Reshaping a nanobody against a RelE/ParE family toxin

A tryptophan lies in a surface loop of the target, a type II toxin-antitoxin system RelE/ParE family toxin from a Microbacteriaceae bacterium. That loop, strands bearing a glutamate and several leucines, and a positively charged stretch of helix formed the site for a nanobody binder.

Target sequence: MLDSPEWTLEWSLKADRQIRKLDKSVVQRVLRKLEWLKQNPNPRELLTELKDNWAGCYRLRIQEYRVILEILEGTHTLLVLEVGHRKDIYSDQ

Starting nanobody: EVQLVESGGGLVQAGGSLRLSCVASGITVENRRLAWYRQPPGNERDWVATIAVSGIGYADSVKGRFTVSRDNAKNTLYLQMNSLEPEDTATYYCWDYISSIWGQGTLVTVSS

Modelled complex:
């Protein structure tokens, strides 16, 4: 058993609102993928780094859906900033 | 309640400089992911700059001219704007990524 603590997951108000609007099956897939990510000691290796207004943030892909998150090393936290269909998320990039 | 209040906008000639301020309440700016956006007259809101622990980013159109910073003691986010051009004319907003709160904006007009 690894001694590394898993990451803490926190949500912005926007991301919380976004996930509440998704279909239940999508929510389950997103949460399962996030749970898997939390258990990895170095989650950025599983993610794509973003640019521009998301500089320093990362993208997690779940089929046609995306999660944008920030990795806060000091508090061992994955902060979910947005979650939604790739069409909606990429409109800001 | 989170509030963001921008100030420091005004009329400036091309080539000039201006510093915008965004005073925060209900949050602390230290270690917070915050951004400046701008809305040119008759156009959509465009991203300008972001400051976070994870990094600082600038739109290509402002790189080298604008600098985002914060003063934790004053709980204030700044945007230092140099070498201003008429195309920088816009209402400038600060934005908190966590709460999704916008400020009310401050107007910057750059005359040729």
């Amino acid at each position: 058993m690894l001694d590394s603590p898993e990451w803490t997951l926190e949500w912005s108000l926007k991301a919380d609102r976004q996930i509440r609007k998704l279909d239940k099956s999508v929510v389950q897939r997103v949460l399962r993928k996030l749970e898997w990510l939390k258990q990895n000691p170095n989650p950025r290796e599983l993610l794509t780094e973003l640019k521009d207004n998301w500089a320093g943030c990362y993208r997690l892909r779940i089929q046609e859906y995306r999660v944008i998150l920030e990795i806060l090393e000091g508090t061992h936290t994955l902060l979910v900033l947005e979650v939604g269909h790739r069409k909606d998320i990429y409109s800001d990039q | 309640e989170v509030q963001l209040v921008e100030s420091g906008g005004g009329l400036v000639q091309a080539g000039g400089s201006l510093r915008l301020s965004c005073v925060a309440s209900g949050i602390t700016v230290e270690n917070r992911r915050l951004a400046w956006y701008r809305q040119p007259p008759g156009n959509e809101r465009d991203w300008v700059a972001t400051i976070a622990v994870s990094g600082i980013g600038y739109a290509d159109s402002v790189k080298g001219r604008f600098t985002v910073s914060r003063d934790n003691a004053k709980n204030t986010l700044y945007l230092q704007m140099n070498s201003l051009e008429p195309e920088d004319t816009a209402t400038y907003y600060c934005w908190d990524y966590i709460s999704s709160i916008w400020g009310q904006g401050t107007l910057v007009t750059v005359s040729s």

Nothing was measured in a laboratory: every structure and outcome here was computed. Numbering runs sequentially along each chain and follows no antibody scheme.

At the start, the binder's Arg33, in CDR1, hydrogen-bonded to the backbone of target Asn53 and Ala55, rested on Cys57 and formed a salt bridge with Glu70. Framework residue Trp47 lay against target Asp52 and Asn53, while Ser54, in CDR2, hydrogen-bonded to target Gly56 and Glu70. In CDR3, Tyr97 leaned on the target's tryptophan, Trp54, and bonded to the Asn53 backbone, and Ile98 touched target Leu79 and paired backbones with Leu13. Each variant was compared with the working design, the best one so far.

The substitution R33Y was predicted to weaken binding. The variant could not be placed reliably on the target, so its contacts were unknown. Tyrosine has neither arginine's positive charge nor its several hydrogen-bond donors, and probably could not satisfy target Glu70 and the loop backbone together.

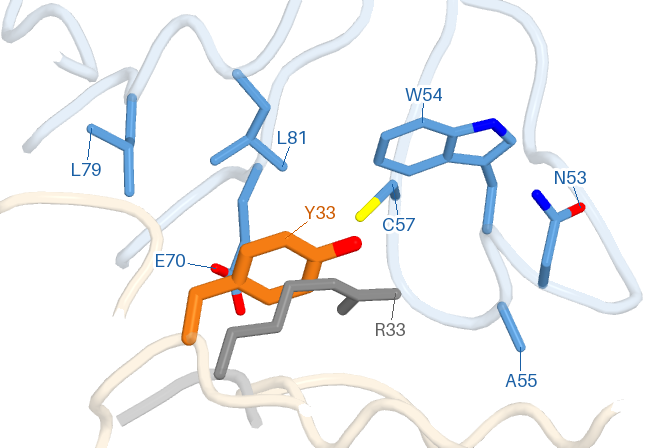
R33Y near target Asn53, Ala55, Cys57 and Glu70, with the old side chain gray, the new one orange and the target's residues blue. These views use one predicted model apiece and draw its polar contacts as dashes; the discussion ignores those that don't recur across predictions.

With S54H, S99L and S100Y together, modelled binding worsened, and no dependable pose emerged. The binder's Ser54 had fitted against target Gly56 and Glu70, while Ser99 and Ser100, in CDR3, had only brushed the helix. All the replacements were bulkier, so crowding was plausible, but no single one could be blamed.

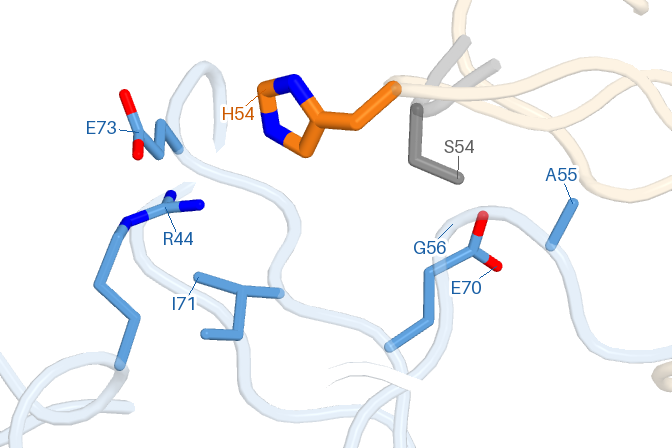
S54H near target Ala55, Gly56 and Glu70.

The predicted affinity conferred by A52G, S99K and S100D exceeded that of the working design, and all three were carried forward. Where serine had grazed target Lys14 and Arg17, Asp100 formed a salt bridge with Arg17. The binder's Gly52 and Lys99 stayed peripheral, Arg33 and Val53 settled against target Glu70, and Ser54 lost its hydrogen bonds. An acid facing a basic helix was the likeliest source of the gain, though it was not tested alone.

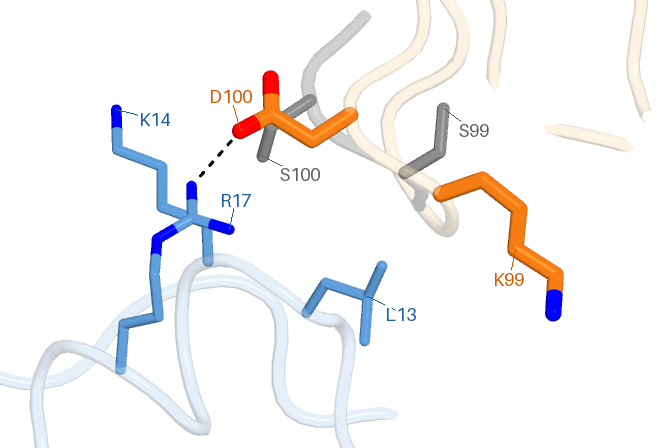
S100D and S99K near target Leu13, Lys14 and Arg17.

In the model, the variant with Y97P and D100H seemed to bind less strongly than the working design. Its placement was uncertain. Proline removed the aromatic ring that had lain on target Trp54 and restricted the CDR3 backbone, while histidine removed the negative charge facing Arg17. Either could have mattered.

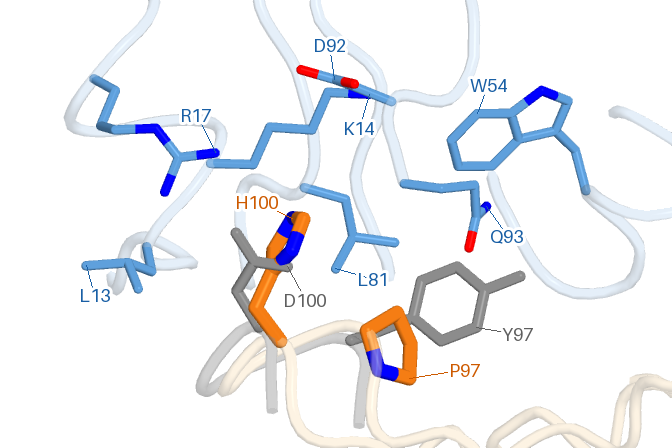
D100H and Y97P near target Lys14, Arg17 and Trp54.

Combining R33H, I98Y and D100E was expected to weaken binding greatly. No convincing complex was found. Histidine is shorter than arginine and mostly uncharged, a poor match for target Glu70. Tyrosine also added bulk beside target Leu79, and glutamate lengthened the acid facing Arg17, so the causes could not be separated.

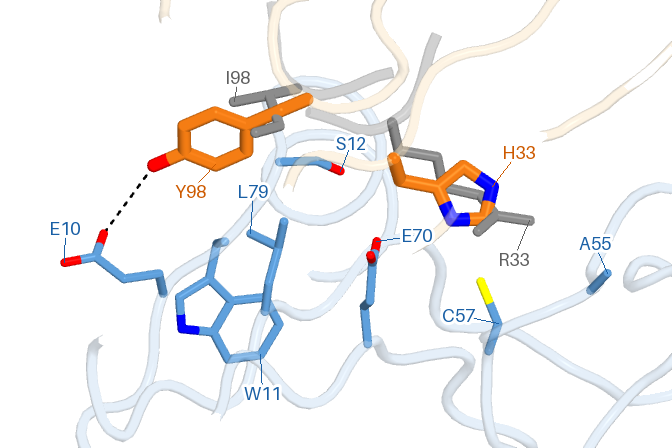
R33H and I98Y near target Ser12, Cys57, Glu70 and Leu79.

Predicted binding with V53P improved, and the proline was kept. In CDR2, Val53 had rested on target Glu70 and Leu72 and bonded to Glu70 through its backbone. Proline, which has no backbone NH, preserved the packing but lost that bond, while the binder's Ser54 regained its bond to the backbone of target Gly56. The gain may have come from a better loop shape.

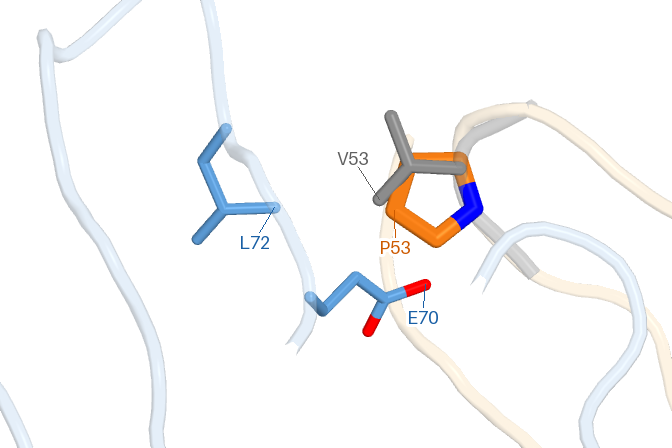
V53P near target Glu70 and Leu72.

The computed affinity with G52A and Y97Q trailed that of the working design. Gln97 still touched target Trp54 but made no bond to the Asn53 backbone, and the restored Ala52 only skimmed Glu70. Nearby, the binder's Arg33 lost its packing on target Trp54 and Glu70 and met Leu81. Polar glutamine may have been a poorer partner for tryptophan, or the added methyl may have shifted CDR2.

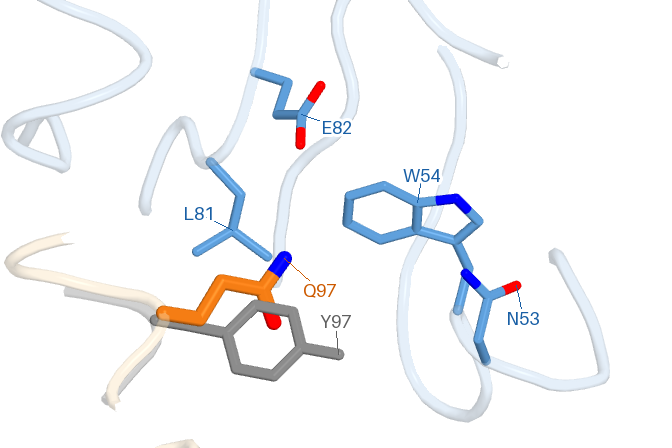
Y97Q near target Asn53, Trp54 and Leu81.

The variant carrying R33N, S54G and G55A appeared, by prediction, to bind far less strongly than the working design. It had no trustworthy pose. Asparagine can donate hydrogen bonds, but it is short and neutral and could not supply a salt bridge to target Glu70. That made it a natural suspect, although the accompanying CDR2 substitutions prevented a firm assignment.

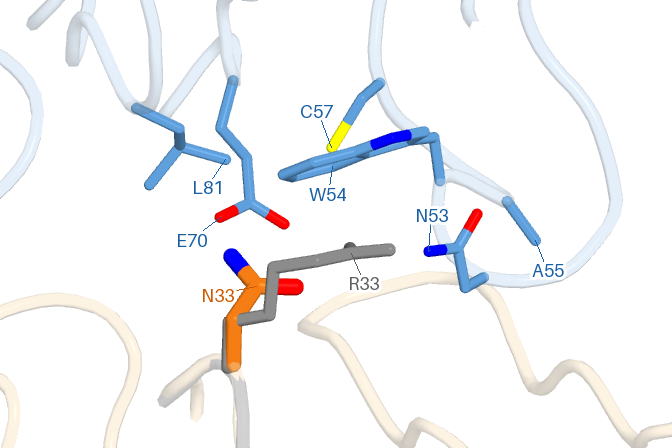
R33N, laid onto the earlier design's pose, near target Asn53, Ala55 and Glu70.

Together, G52Y and G57I were predicted to weaken binding sharply, and the nanobody found no settled position. In CDR2, Gly52 had been just within reach of target Glu70, and Gly57 of target Asp52 and Ala55. A light contact need not mean spare room: large side chains here may have collided with the target or distorted the binder's loop.

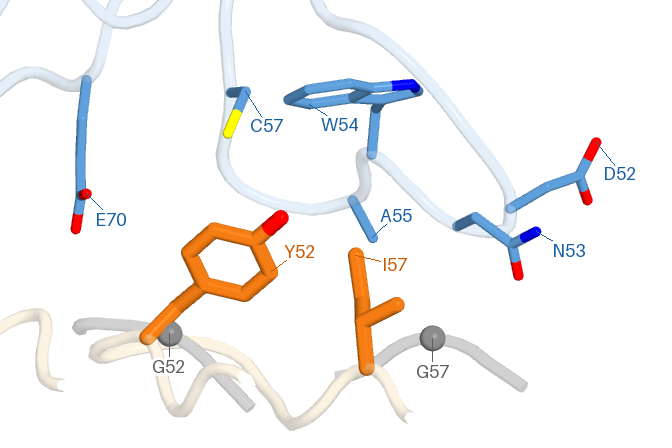
G52Y and G57I near target Asp52, Ala55 and Glu70.

Modelled binding with T50N and Y97F worsened greatly. The binder's Thr50, in CDR2, had made only glancing contact with target Asn53, and phenylalanine kept the ring of Tyr97 while dropping its hydroxyl. With no reliable structure to inspect, the earlier contacts did not explain so large a loss from such modest changes.

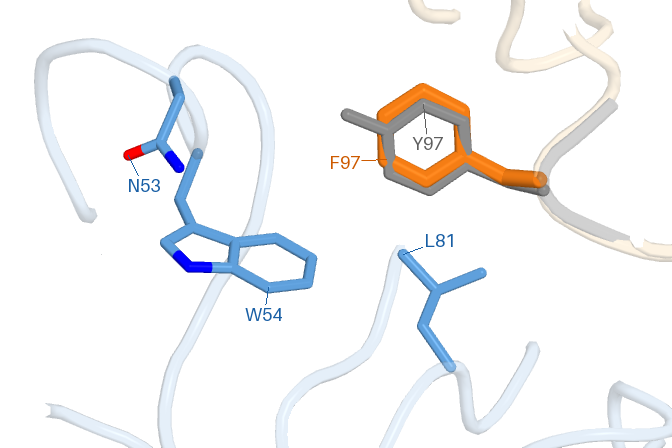
Y97F near target Asn53, Trp54 and Leu81.

The affinity expected from T50L, G55Q and D100K fell far below that of the working design. The complex could not be modelled with confidence. Lysine put a positive charge opposite target Arg17, probably turning attraction into repulsion. Leucine and glutamine also added bulk beside the target loop and may have shared responsibility.

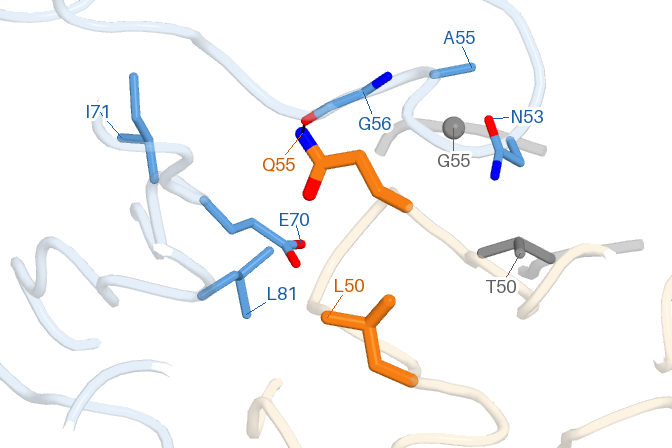
G55Q and T50L near target Asn53, Ala55 and Gly56.

The Y97I variant seemed, in the model, to bind about as strongly as the working design, which kept its tyrosine. Ile97 gave up the hydrogen bond to the backbone of target Asn53, but stayed against Trp54 and also reached Leu81. Hydrophobic packing apparently compensated, suggesting that neither the ring nor that bond was indispensable.

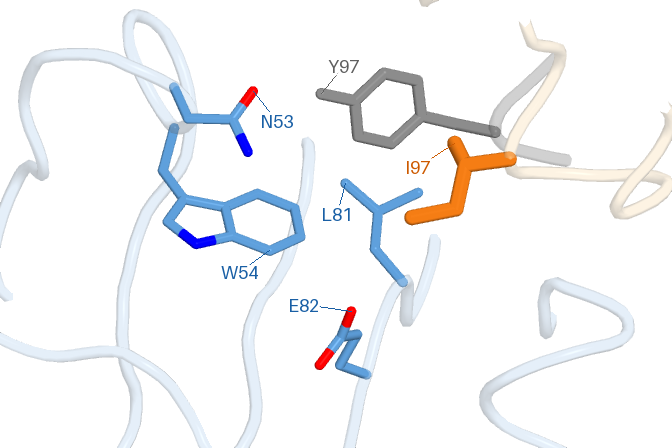
Y97I near target Asn53, Trp54 and Leu81.

R33V on its own was predicted to weaken binding severely, leaving no credible pose. Arginine had stretched across target Trp54 and Cys57, bonded to the loop backbone and paired with Glu70. Short, nonpolar valine offered neither the reach nor the polar chemistry. Since large tyrosine had also fared poorly, size alone was unlikely to be what this position needed.

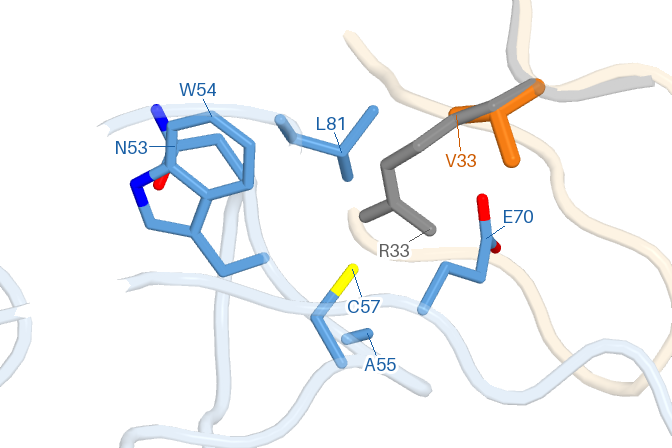
R33V, laid onto the earlier design's pose, near target Trp54, Cys57 and Glu70.

Computed binding with G55A improved, and the substitution joined the working design. The binder's Gly55 had hardly met target Ala55 and Gly56, whereas the new alanine nestled against target Ala55. The binder's Ser54 lost its bond to Gly56. A methyl group may have filled a small gap or steadied CDR2. The same substitution had earlier accompanied R33N and S54G, whose effects had apparently masked it.

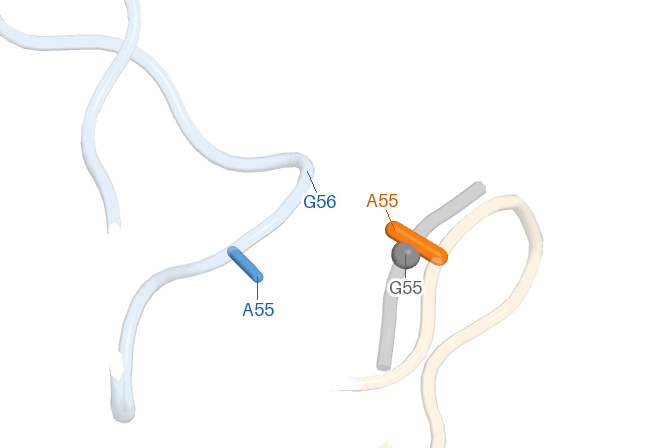
G55A near target Ala55 and Gly56.

With I98V and D100E, predicted affinity trailed that of the working design by a wide margin. Val98 retained the backbone pairing with target Leu13 but lost contact with Leu79. Glu100 kept the salt bridge to target Arg17 and lay against Lys14, while the binder's Tyr97 lost its bond to Asn53. The longer acid may have displaced CDR3, but these small differences did not fully account for the drop.

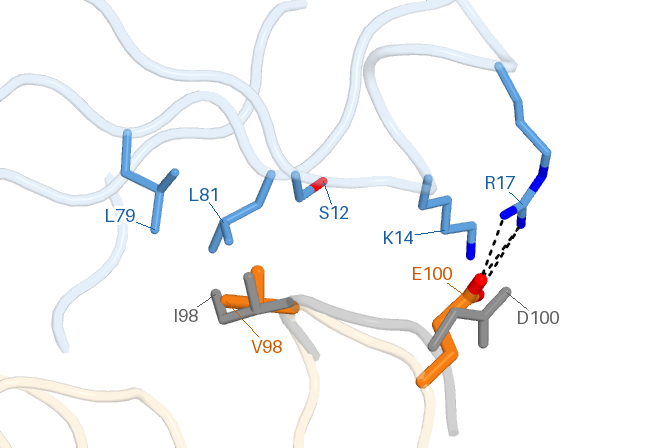
I98V and D100E near target Lys14, Arg17 and Leu79.

The variant with P53A and K99A was modelled as binding more strongly than the working design, and both were adopted. Ala53 surrendered proline's packing on target Glu70 and Leu72 but restored the backbone hydrogen bond to Glu70. Ala99 only grazed target Leu13 and Arg17, though it removed a positive charge near the basic helix. The binder's Ile98 gained contact with target Ser12, and its Ala55 lost its packing. The restored bond, reduced repulsion or both could have helped.

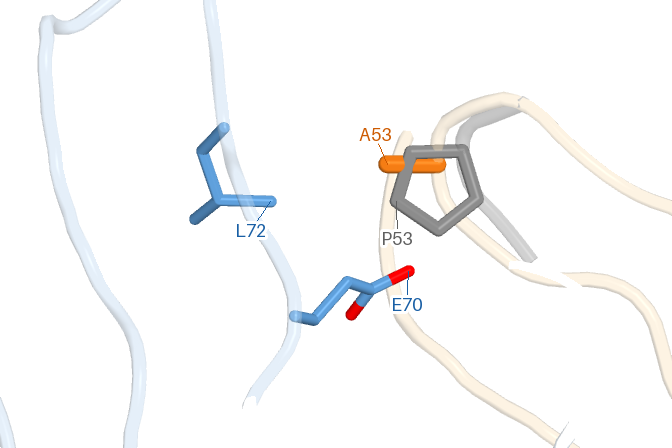
P53A near target Glu70 and Leu72.

G57P, Y97W and I98N together were expected to weaken binding. Pro57 pressed on target Asn53 and Ala55, and Asn98 added hydrogen bonds to the backbone of Leu13 and Lys14. Trp97 stayed on target Trp54 without bonding to Asn53, and the binder's Arg33 lost its packing on Trp54. The new contacts may have been outweighed by loop strain or the cost of burying a polar side chain.

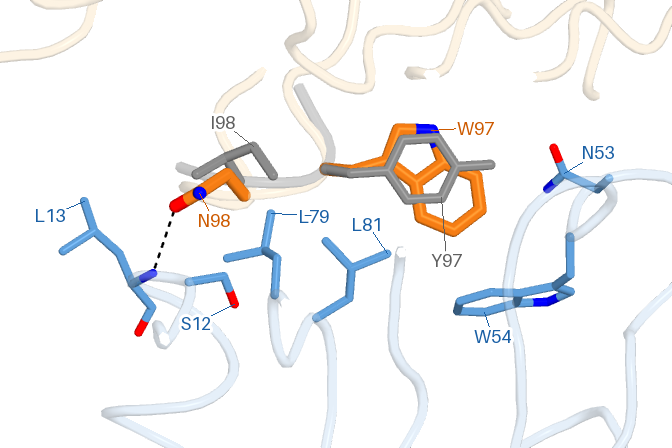
I98N and Y97W near target Ser12, Leu13, Asn53 and Trp54.

Predicted binding with I98V alone held, and isoleucine stayed. Valine likewise rested on target Ser12 and paired backbones with Leu13, so isoleucine's extra carbon seemed to matter little. This pointed to D100E, or the combination, as the cause of that pair's earlier loss, although the working design had since changed.

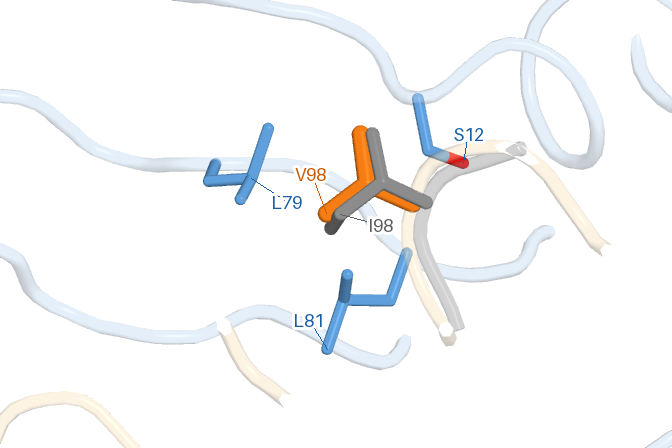
I98V near target Ser12, Leu79 and Leu81.

The best design overall carried A52G, V53A, G55A, S99A and S100D relative to the start. It was predicted to bind far better, with a confidently modelled interface.

Final nanobody: EVQLVESGGGLVQAGGSLRLSCVASGITVENRRLAWYRQPPGNERDWVATIGASAIGYADSVKGRFTVSRDNAKNTLYLQMNSLEPEDTATYYCWDYIADIWGQGTLVTVSS

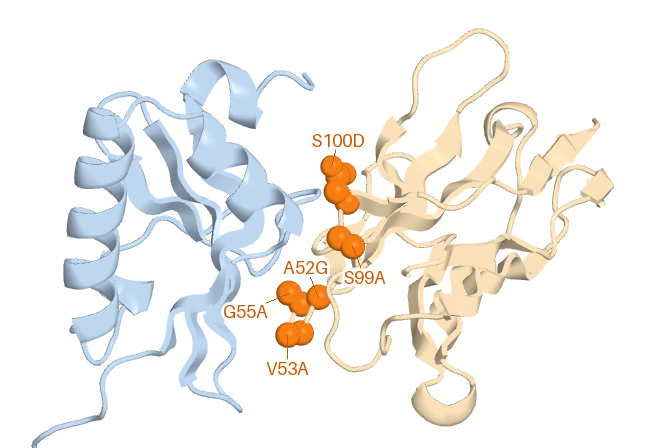
The whole final complex, with the target pale blue, the binder pale orange and side chains that differ from the start as orange spheres.

Against this target, the predictions favor arginine at binder position 33, where a long, positive side chain links the loop around target Trp54 to Glu70. Every variant that replaced it fared worse. They favor a hydrophobic residue at binder position 97 against Trp54, either tyrosine or isoleucine, and isoleucine or valine at 98, whose backbone pairs with target Leu13. Aspartate is preferred at binder position 100, facing target Lys14 and Arg17. The binder's Trp47 also contributes contacts with target Asp52 and Asn53, but was never varied.

Elsewhere the predictions favor small side chains: glycine at binder positions 52 and 57, and alanine at 53, 55 and 99, with the backbone of 53 bonding to target Glu70. They argue against bulky additions to CDR2, replacing the binder's Thr50, and a positive charge or even a longer acid at 100, although that evidence came from combined substitutions.